Designing a minibinder against a DUF3581 domain-containing protein

The target is a DUF3581 domain-containing protein from Gammaproteobacteria.

Target sequence: MFIEEYYSEENQRVSFTRQQASDFAKEIADDFNPIHDVDAKRFCVPGDLLFSIILAKSGLNSKMTFNFSGMVTDTVALAFPTQVTASAQVLDDNGKEYMNYAVSGEHSKCETLIDSLIRSYVEFSGHTFPQILGNLMEKNNVMINPARPMIMYQSMEIDLDTLNLTEVSLELNEQETILTVDGKRGQAKLKFDLLSNGKVVGHGVKYMVLSALREYCHEQMSEVNTRFYAIKDAYYANKK

Starting binder sequence: MTLREAIEKILKKIENIEDDDGFDELEYEVIQLLNRLRKENPDLVDEVRRYFKRVYKKLDEREEKFE

All structures and effects described here come from computation, and none has been measured in an experiment.

Round 1 makes the binder edits Y28T+I31D+Q32D+E64W, and the variant is expected to be a weaker binder than the parent sequence, here the starting design. In the parent's helix 2, Y28 lies against target F68, S69, G70, M71 and M152, I31 against target M152, Q154 and V209, and Q32 hydrogen bonds to target E97. E64, in helix 3, forms a salt bridge with target K184. The variant cannot be placed reliably, so its contacts are unknown. Shrinking the ring and putting a charge on a largely nonpolar patch are plausible costs, but the edits cannot be separated.

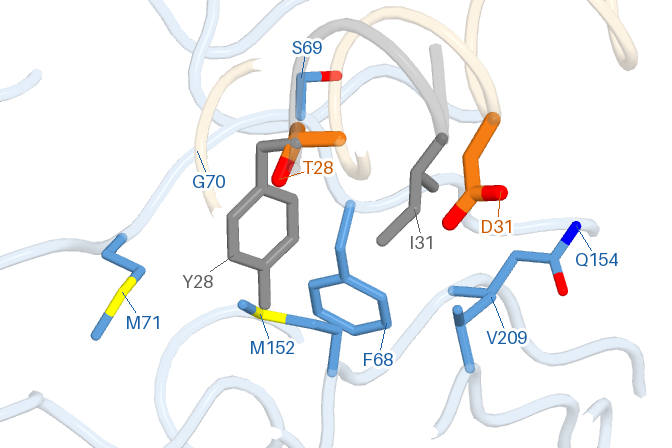
Y28T and I31D laid onto the earlier design's pose near target F68, M71, M152 and V209, with old side chains in gray, new ones in orange and target residues in blue. Dashes in these pictures mark polar contacts in a single prediction; the description keeps to bonds found in a majority of the models.

Round 2 tries E25D+E64L, which is expected to be a much weaker binder. Both glutamates pair with lysines in the parent sequence, E25 with target K96 and E64 with target K184. Aspartate has a shorter reach and leucine has no charge, so both pairings may suffer, though the model gives no dependable pose in which to check this.

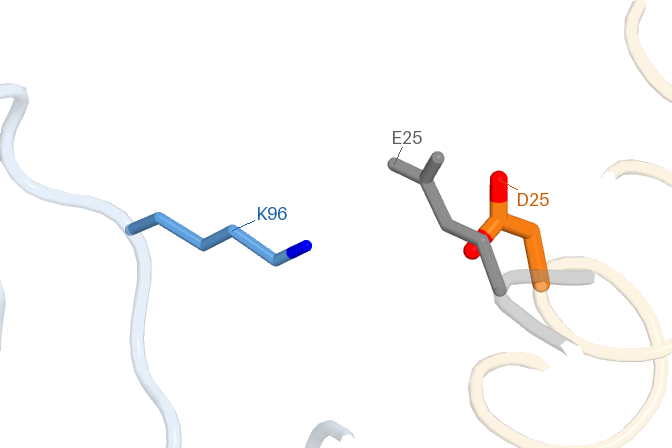
E25D laid onto the earlier design's pose, with target K96.

In round 3, the edit E27N leaves predicted binding about the same. E27, in helix 2, touches target M150, forms a salt bridge with target R185 and hydrogen bonds to target S211. N27 instead touches target M152 and hydrogen bonds to R185. Binder F23 loses contact with target R148, while binder E63 takes up the links to R185 and S211. That compensation may be why the charge at position 27 can be spared. The parent sequence is unchanged.

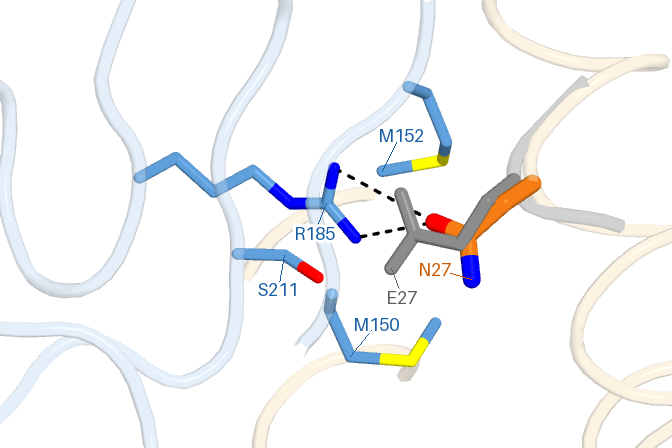
E27N with target M150, M152, R185 and S211.

Round 4 combines E27P+E67Y, and a weaker binder is expected. Proline cannot reproduce the polar links of E27, and it tends to distort a helix because it lacks a backbone NH. Tyrosine replaces the binder's terminal E67, which hydrogen bonds to target N145. Helix distortion is a reasonable suspect, but the variant's position on the target is uncertain and either edit could contribute.

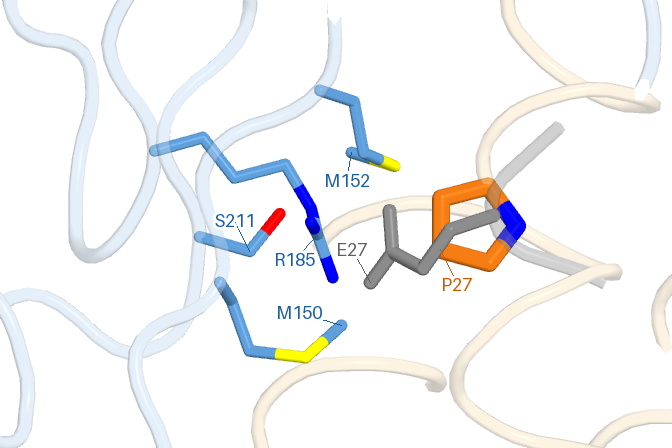
E27P with target M150, M152, R185 and S211.

With Y28E+N35H in round 5, the design is expected to be a much weaker binder. The edits remove the ring that covers the target's F68 to M71 stretch and M152, and replace the helix 2 asparagine that hydrogen bonds to target Q154. No trustworthy pose emerges. Leaving that patch without an aromatic partner may be the problem, although the histidine's share is unknown.

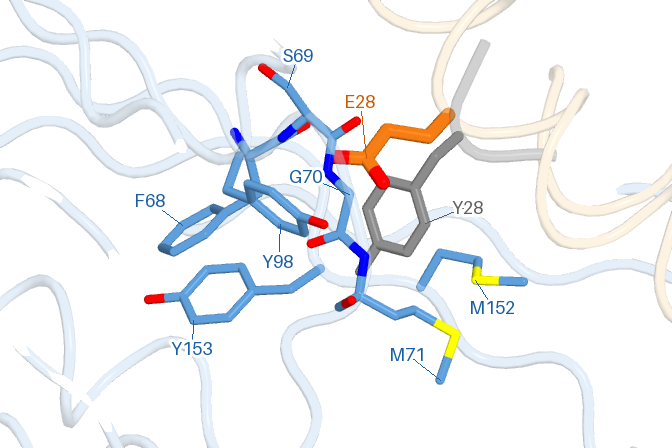
Y28E laid onto the earlier design's pose, with target F68, S69, G70, M71 and M152.

Round 6 makes the single edit R36K, which is expected to give a stronger binder. Neither side chain at this helix 2 position holds a lasting contact with the target, so the differences appear elsewhere. Binder D21 gains a salt bridge with target K41, binder E29 meets target G70, and binder Q32 hydrogen bonds to the backbone of target Q154. Meanwhile binder Y28 and Q32 lose contact with target S69, and binder I31 with target M152. The effect seems indirect, and the contacts do not show how lysine causes it. This variant becomes the parent sequence.

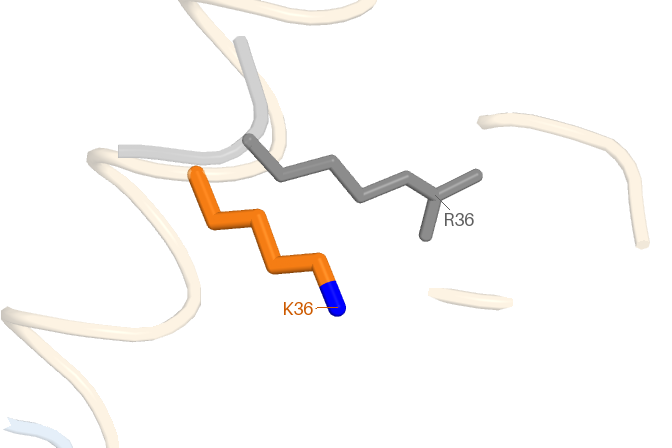
R36K, with no target residue close enough to be drawn.

Round 7 tests Y28I+K39M, both in helix 2, and the result is expected to be a weaker binder than the new parent sequence. Y28 there touches target G70, M71 and M152 and hydrogen bonds to the backbone of target Y153. I28 sits among target M71, M150 and M152 but loses G70 and the hydrogen bond. M39 rests against target N67, where K39 made a hydrogen bond. The binder also shifts, gaining contact between its I31 and target M152 but breaking the salt bridge between its E25 and target K96. The new nonpolar contacts apparently do not repay the lost polar ones.

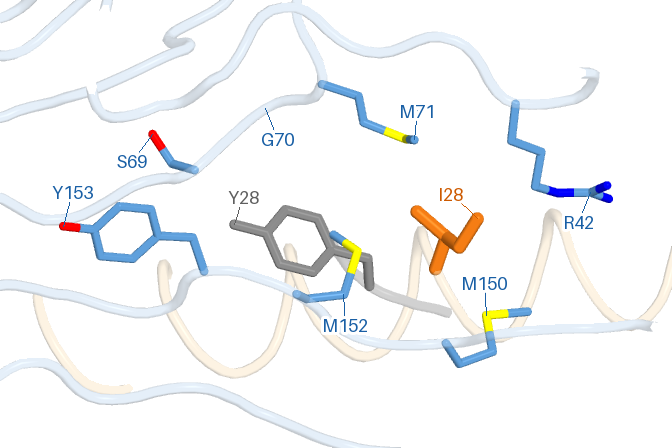
Y28I with target G70, M71, M150, M152 and Y153.

Round 8 edits helix 2 with D24M+E25D+Y28E+Q32F, and this design is expected to be a stronger binder. The pose moves and the residues trade roles. F32 gives up the glutamine's hydrogen bonds to target F68 and Q154 and covers target F68, S69, G70, M71 and M152, the patch that Y28 occupied in the starting design. E28 stays against M152 and forms a salt bridge with target R42, and D25 also pairs with R42, leaving target K96. M24 loses the aspartate's salt bridges with target R42 and R148, but still lies along both and target M150, and adds target P149. Binder D20 picks up a salt bridge with R148, and binder I31 touches M152 again.

Y28E and E25D each appeared earlier in a variant predicted to be much weaker. A likely difference is that F32 now supplies the ring, freeing position 28 to serve target R42, though no edit is isolated here. All four are carried forward in the parent sequence.

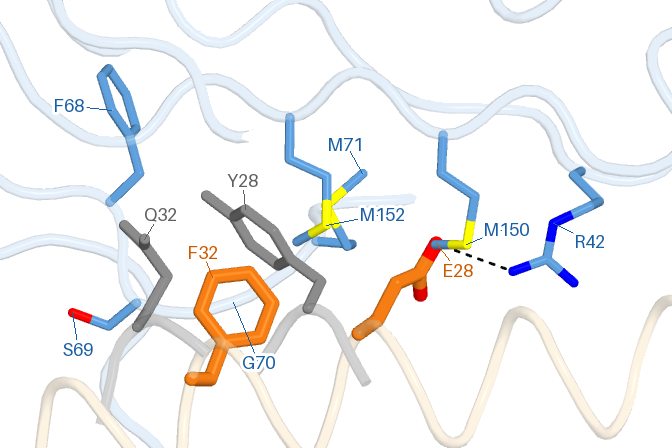
Q32F and Y28E with target R42, F68, S69, G70, M71 and M152.

For round 9 the edits are E27T+K39L, and again a stronger binder is expected. T27 keeps the contact with target M150 and drops the glutamate's links to target R185 and S211, consistent with round 3, where this charge was dispensable. K39 only grazes target N100 in the parent, whereas L39 settles against target N67. Better nonpolar contact may explain the gain, but it cannot be assigned to either edit, and M39 also reached N67 in a variant predicted to be weaker. Both edits join the parent sequence.

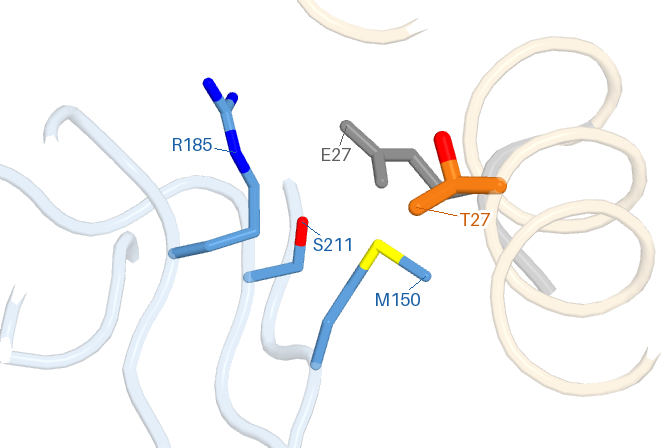
E27T with target M150, R185 and S211.

Round 10 introduces D20W, which is expected to make a weaker binder. D20, early in helix 2, both touches target R148 and forms a salt bridge with it. Tryptophan keeps only the touch. Binder F23, M24 and E63 also lose their close packing with R148, and new contacts elsewhere, such as binder F23 with target M150, do not compensate. The large ring probably disturbs the cluster around this arginine as well as removing a complementary charge.

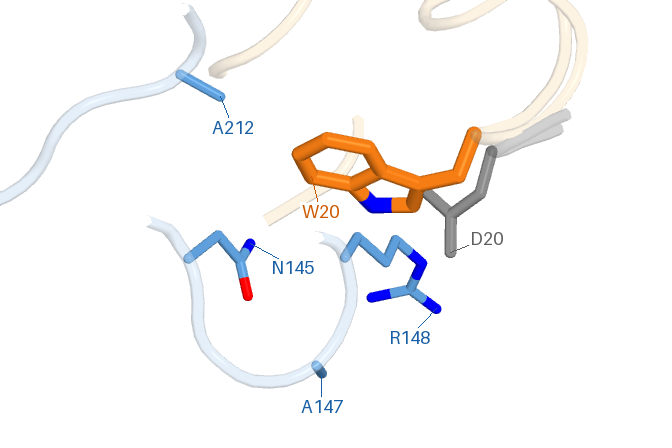
D20W with target N145, A147, R148 and A212.

I31V, in round 11, is expected to be neither a stronger nor a weaker binder to any clear degree. Valine touches target M152 and V209 just as isoleucine does, although neighbouring binder F32 loses contact with M152. The site seems to accept either branched nonpolar side chain. The parent sequence keeps I31.

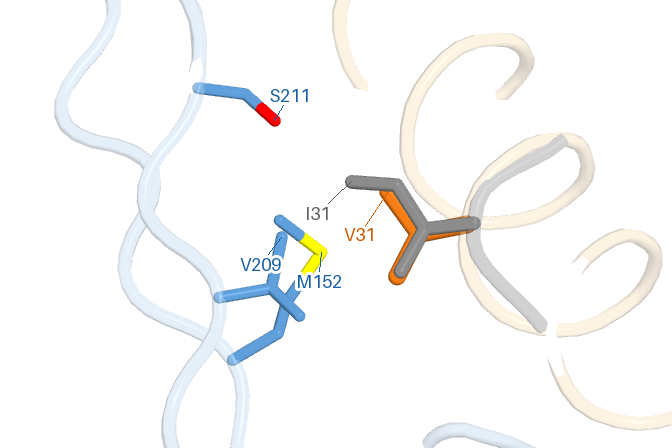
I31V with target M152, V209 and S211.

Round 12 makes the edit M24F, and the prediction is a weaker binder. Phenylalanine retains target R148 and M150 but loses the methionine's contacts with target R42 and P149. The salt bridges from binder D21 to R42 and from binder E67 to R148 also disappear. A rigid ring appears to fit this stretch less well than a flexible, unbranched chain.

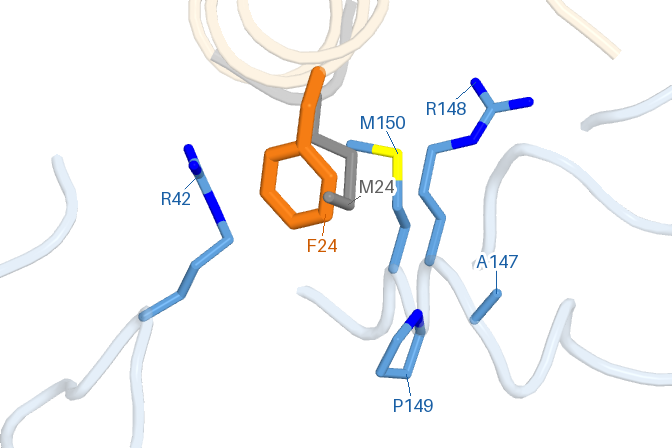
M24F with target R42, R148, P149 and M150.

Round 13 pairs E18G+D20W, and this variant too is expected to be a weaker binder. Position 18 is in a binder loop and has no persistent target contact as either residue. W20 again touches target R148 without the salt bridge, binder F23 and E63 lose contact with that arginine, and the E63 salt bridge to it breaks. The resemblance to round 10 suggests that the tryptophan is the main cost, and the glycine does not rescue it.

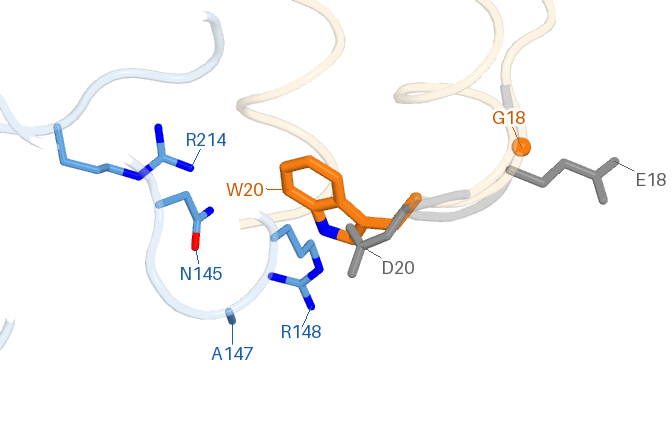
D20W and E18G with target N145, A147, R148 and R214.

In round 14, M24E is expected to yield a weaker binder. Glutamate still lies along target R42, R148 and M150 and adds a salt bridge with R42, but it misses target P149. As with phenylalanine, binder D21 loses its salt bridge to R42 and binder E67 its bridge to R148. Since binder D25 and E28 already serve R42, another acid may simply compete with its neighbours.

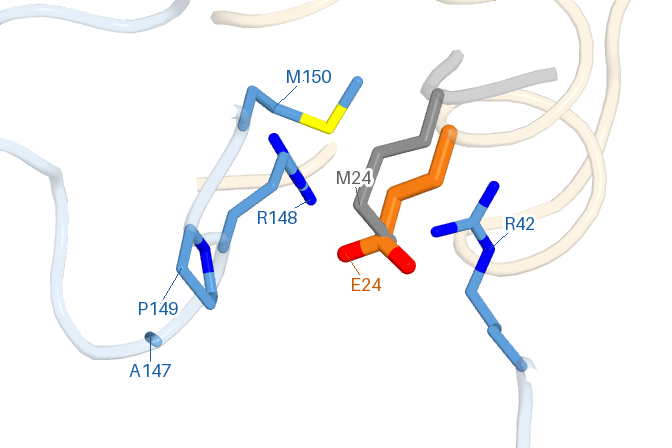
M24E with target R42, R148, P149 and M150.

Round 15 brings together M24L+E28I+E63L+E67L, and a much weaker binder is expected. L24 keeps target R148 and M150 but loses target R42 and P149. I28 touches target M71 and M152 but cannot pair with R42. L63, in helix 3, trades salt bridges with target R148 and K184 for contact with target A212, and L67 touches R148 without its former salt bridge. Binder E64 picks up K184. The edits are not separable, but stripping acids from opposite this basic surface is a likely cause.

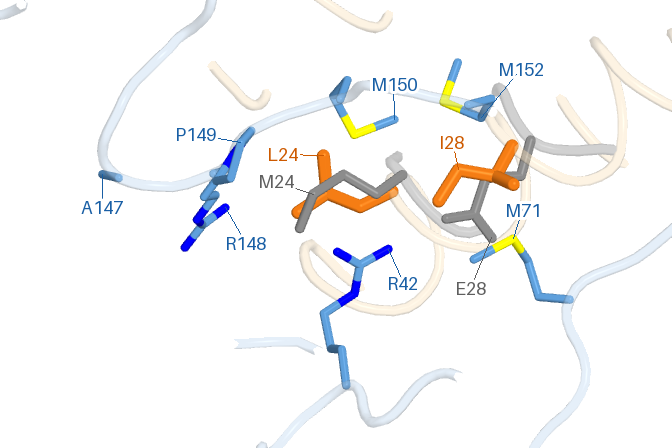
M24L and E28I with target R42, M71, R148, P149, M150 and M152.

Round 16 tries D60Y in helix 3, which is expected to be a much weaker binder. Tyrosine lies against target K184 and hydrogen bonds to target S211, but the aspartate's salt bridge with target R185 is gone. With position 27 now a threonine, D60 is the parent's only acidic partner for R185, which may explain why this one edit costs so much.

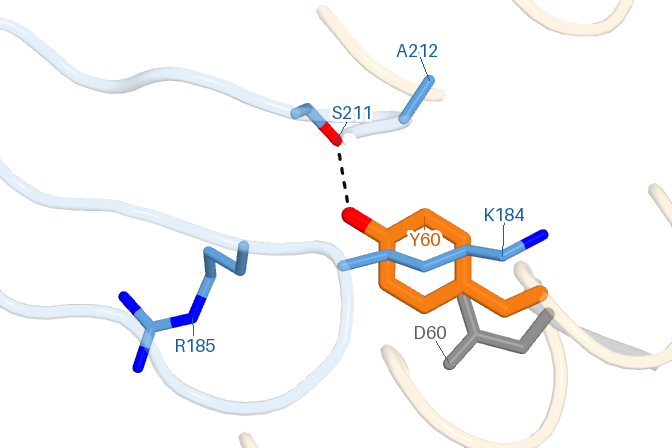
D60Y with target K184, R185, S211 and A212.

The best design overall is the parent sequence from round 9, carrying D24M+E25D+E27T+Y28E+Q32F+R36K+K39L. It is expected to be a much stronger binder than the starting design, and its interface is modelled with confidence.

Final binder sequence: MTLREAIEKILKKIENIEDDDGFMDLTEEVIFLLNKLRLENPDLVDEVRRYFKRVYKKLDEREEKFE

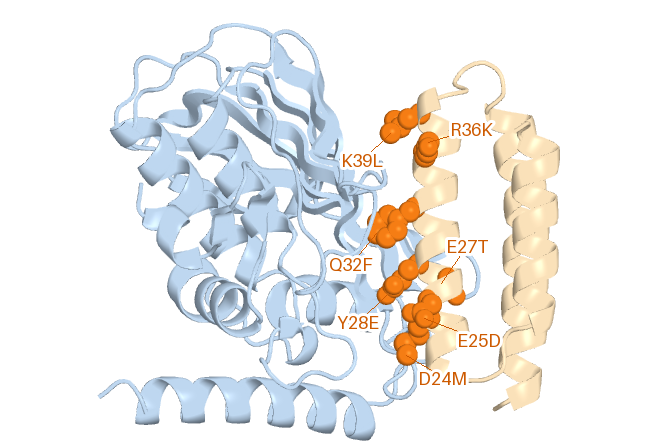
The whole final complex, with the target in pale blue, the binder in pale orange and the side chains that differ from the start as orange spheres.

The predictions favor a binder that covers the target's methionine-rich patch with nonpolar side chains and meets the nearby basic residues with acids. On helix 2, that means an aromatic ring over target F68 to M71 and M152, supplied best here by F32, with isoleucine or valine at 31 against target M152 and V209. Methionine is preferred at 24, where it spans target R42, R148, P149 and M150. Binder T27 against target M150 and L39 against target N67 are favored as a pair, and K36 helps without a direct contact.

Around that core, the favored acids are binder D21, D25 and E28 for target R42, binder D20, E63 and E67 for target R148, and binder D60 for target R185, with D21 also reaching target K41 and E63 target K184. Single edits support D20 and D60 most directly. The predictions argue against large rings at 20, 24 and 60, glutamate at 24, and replacing several of these acids with nonpolar residues. Less certainly, they also disfavor proline at 27 and removing the ring at 28 without supplying another.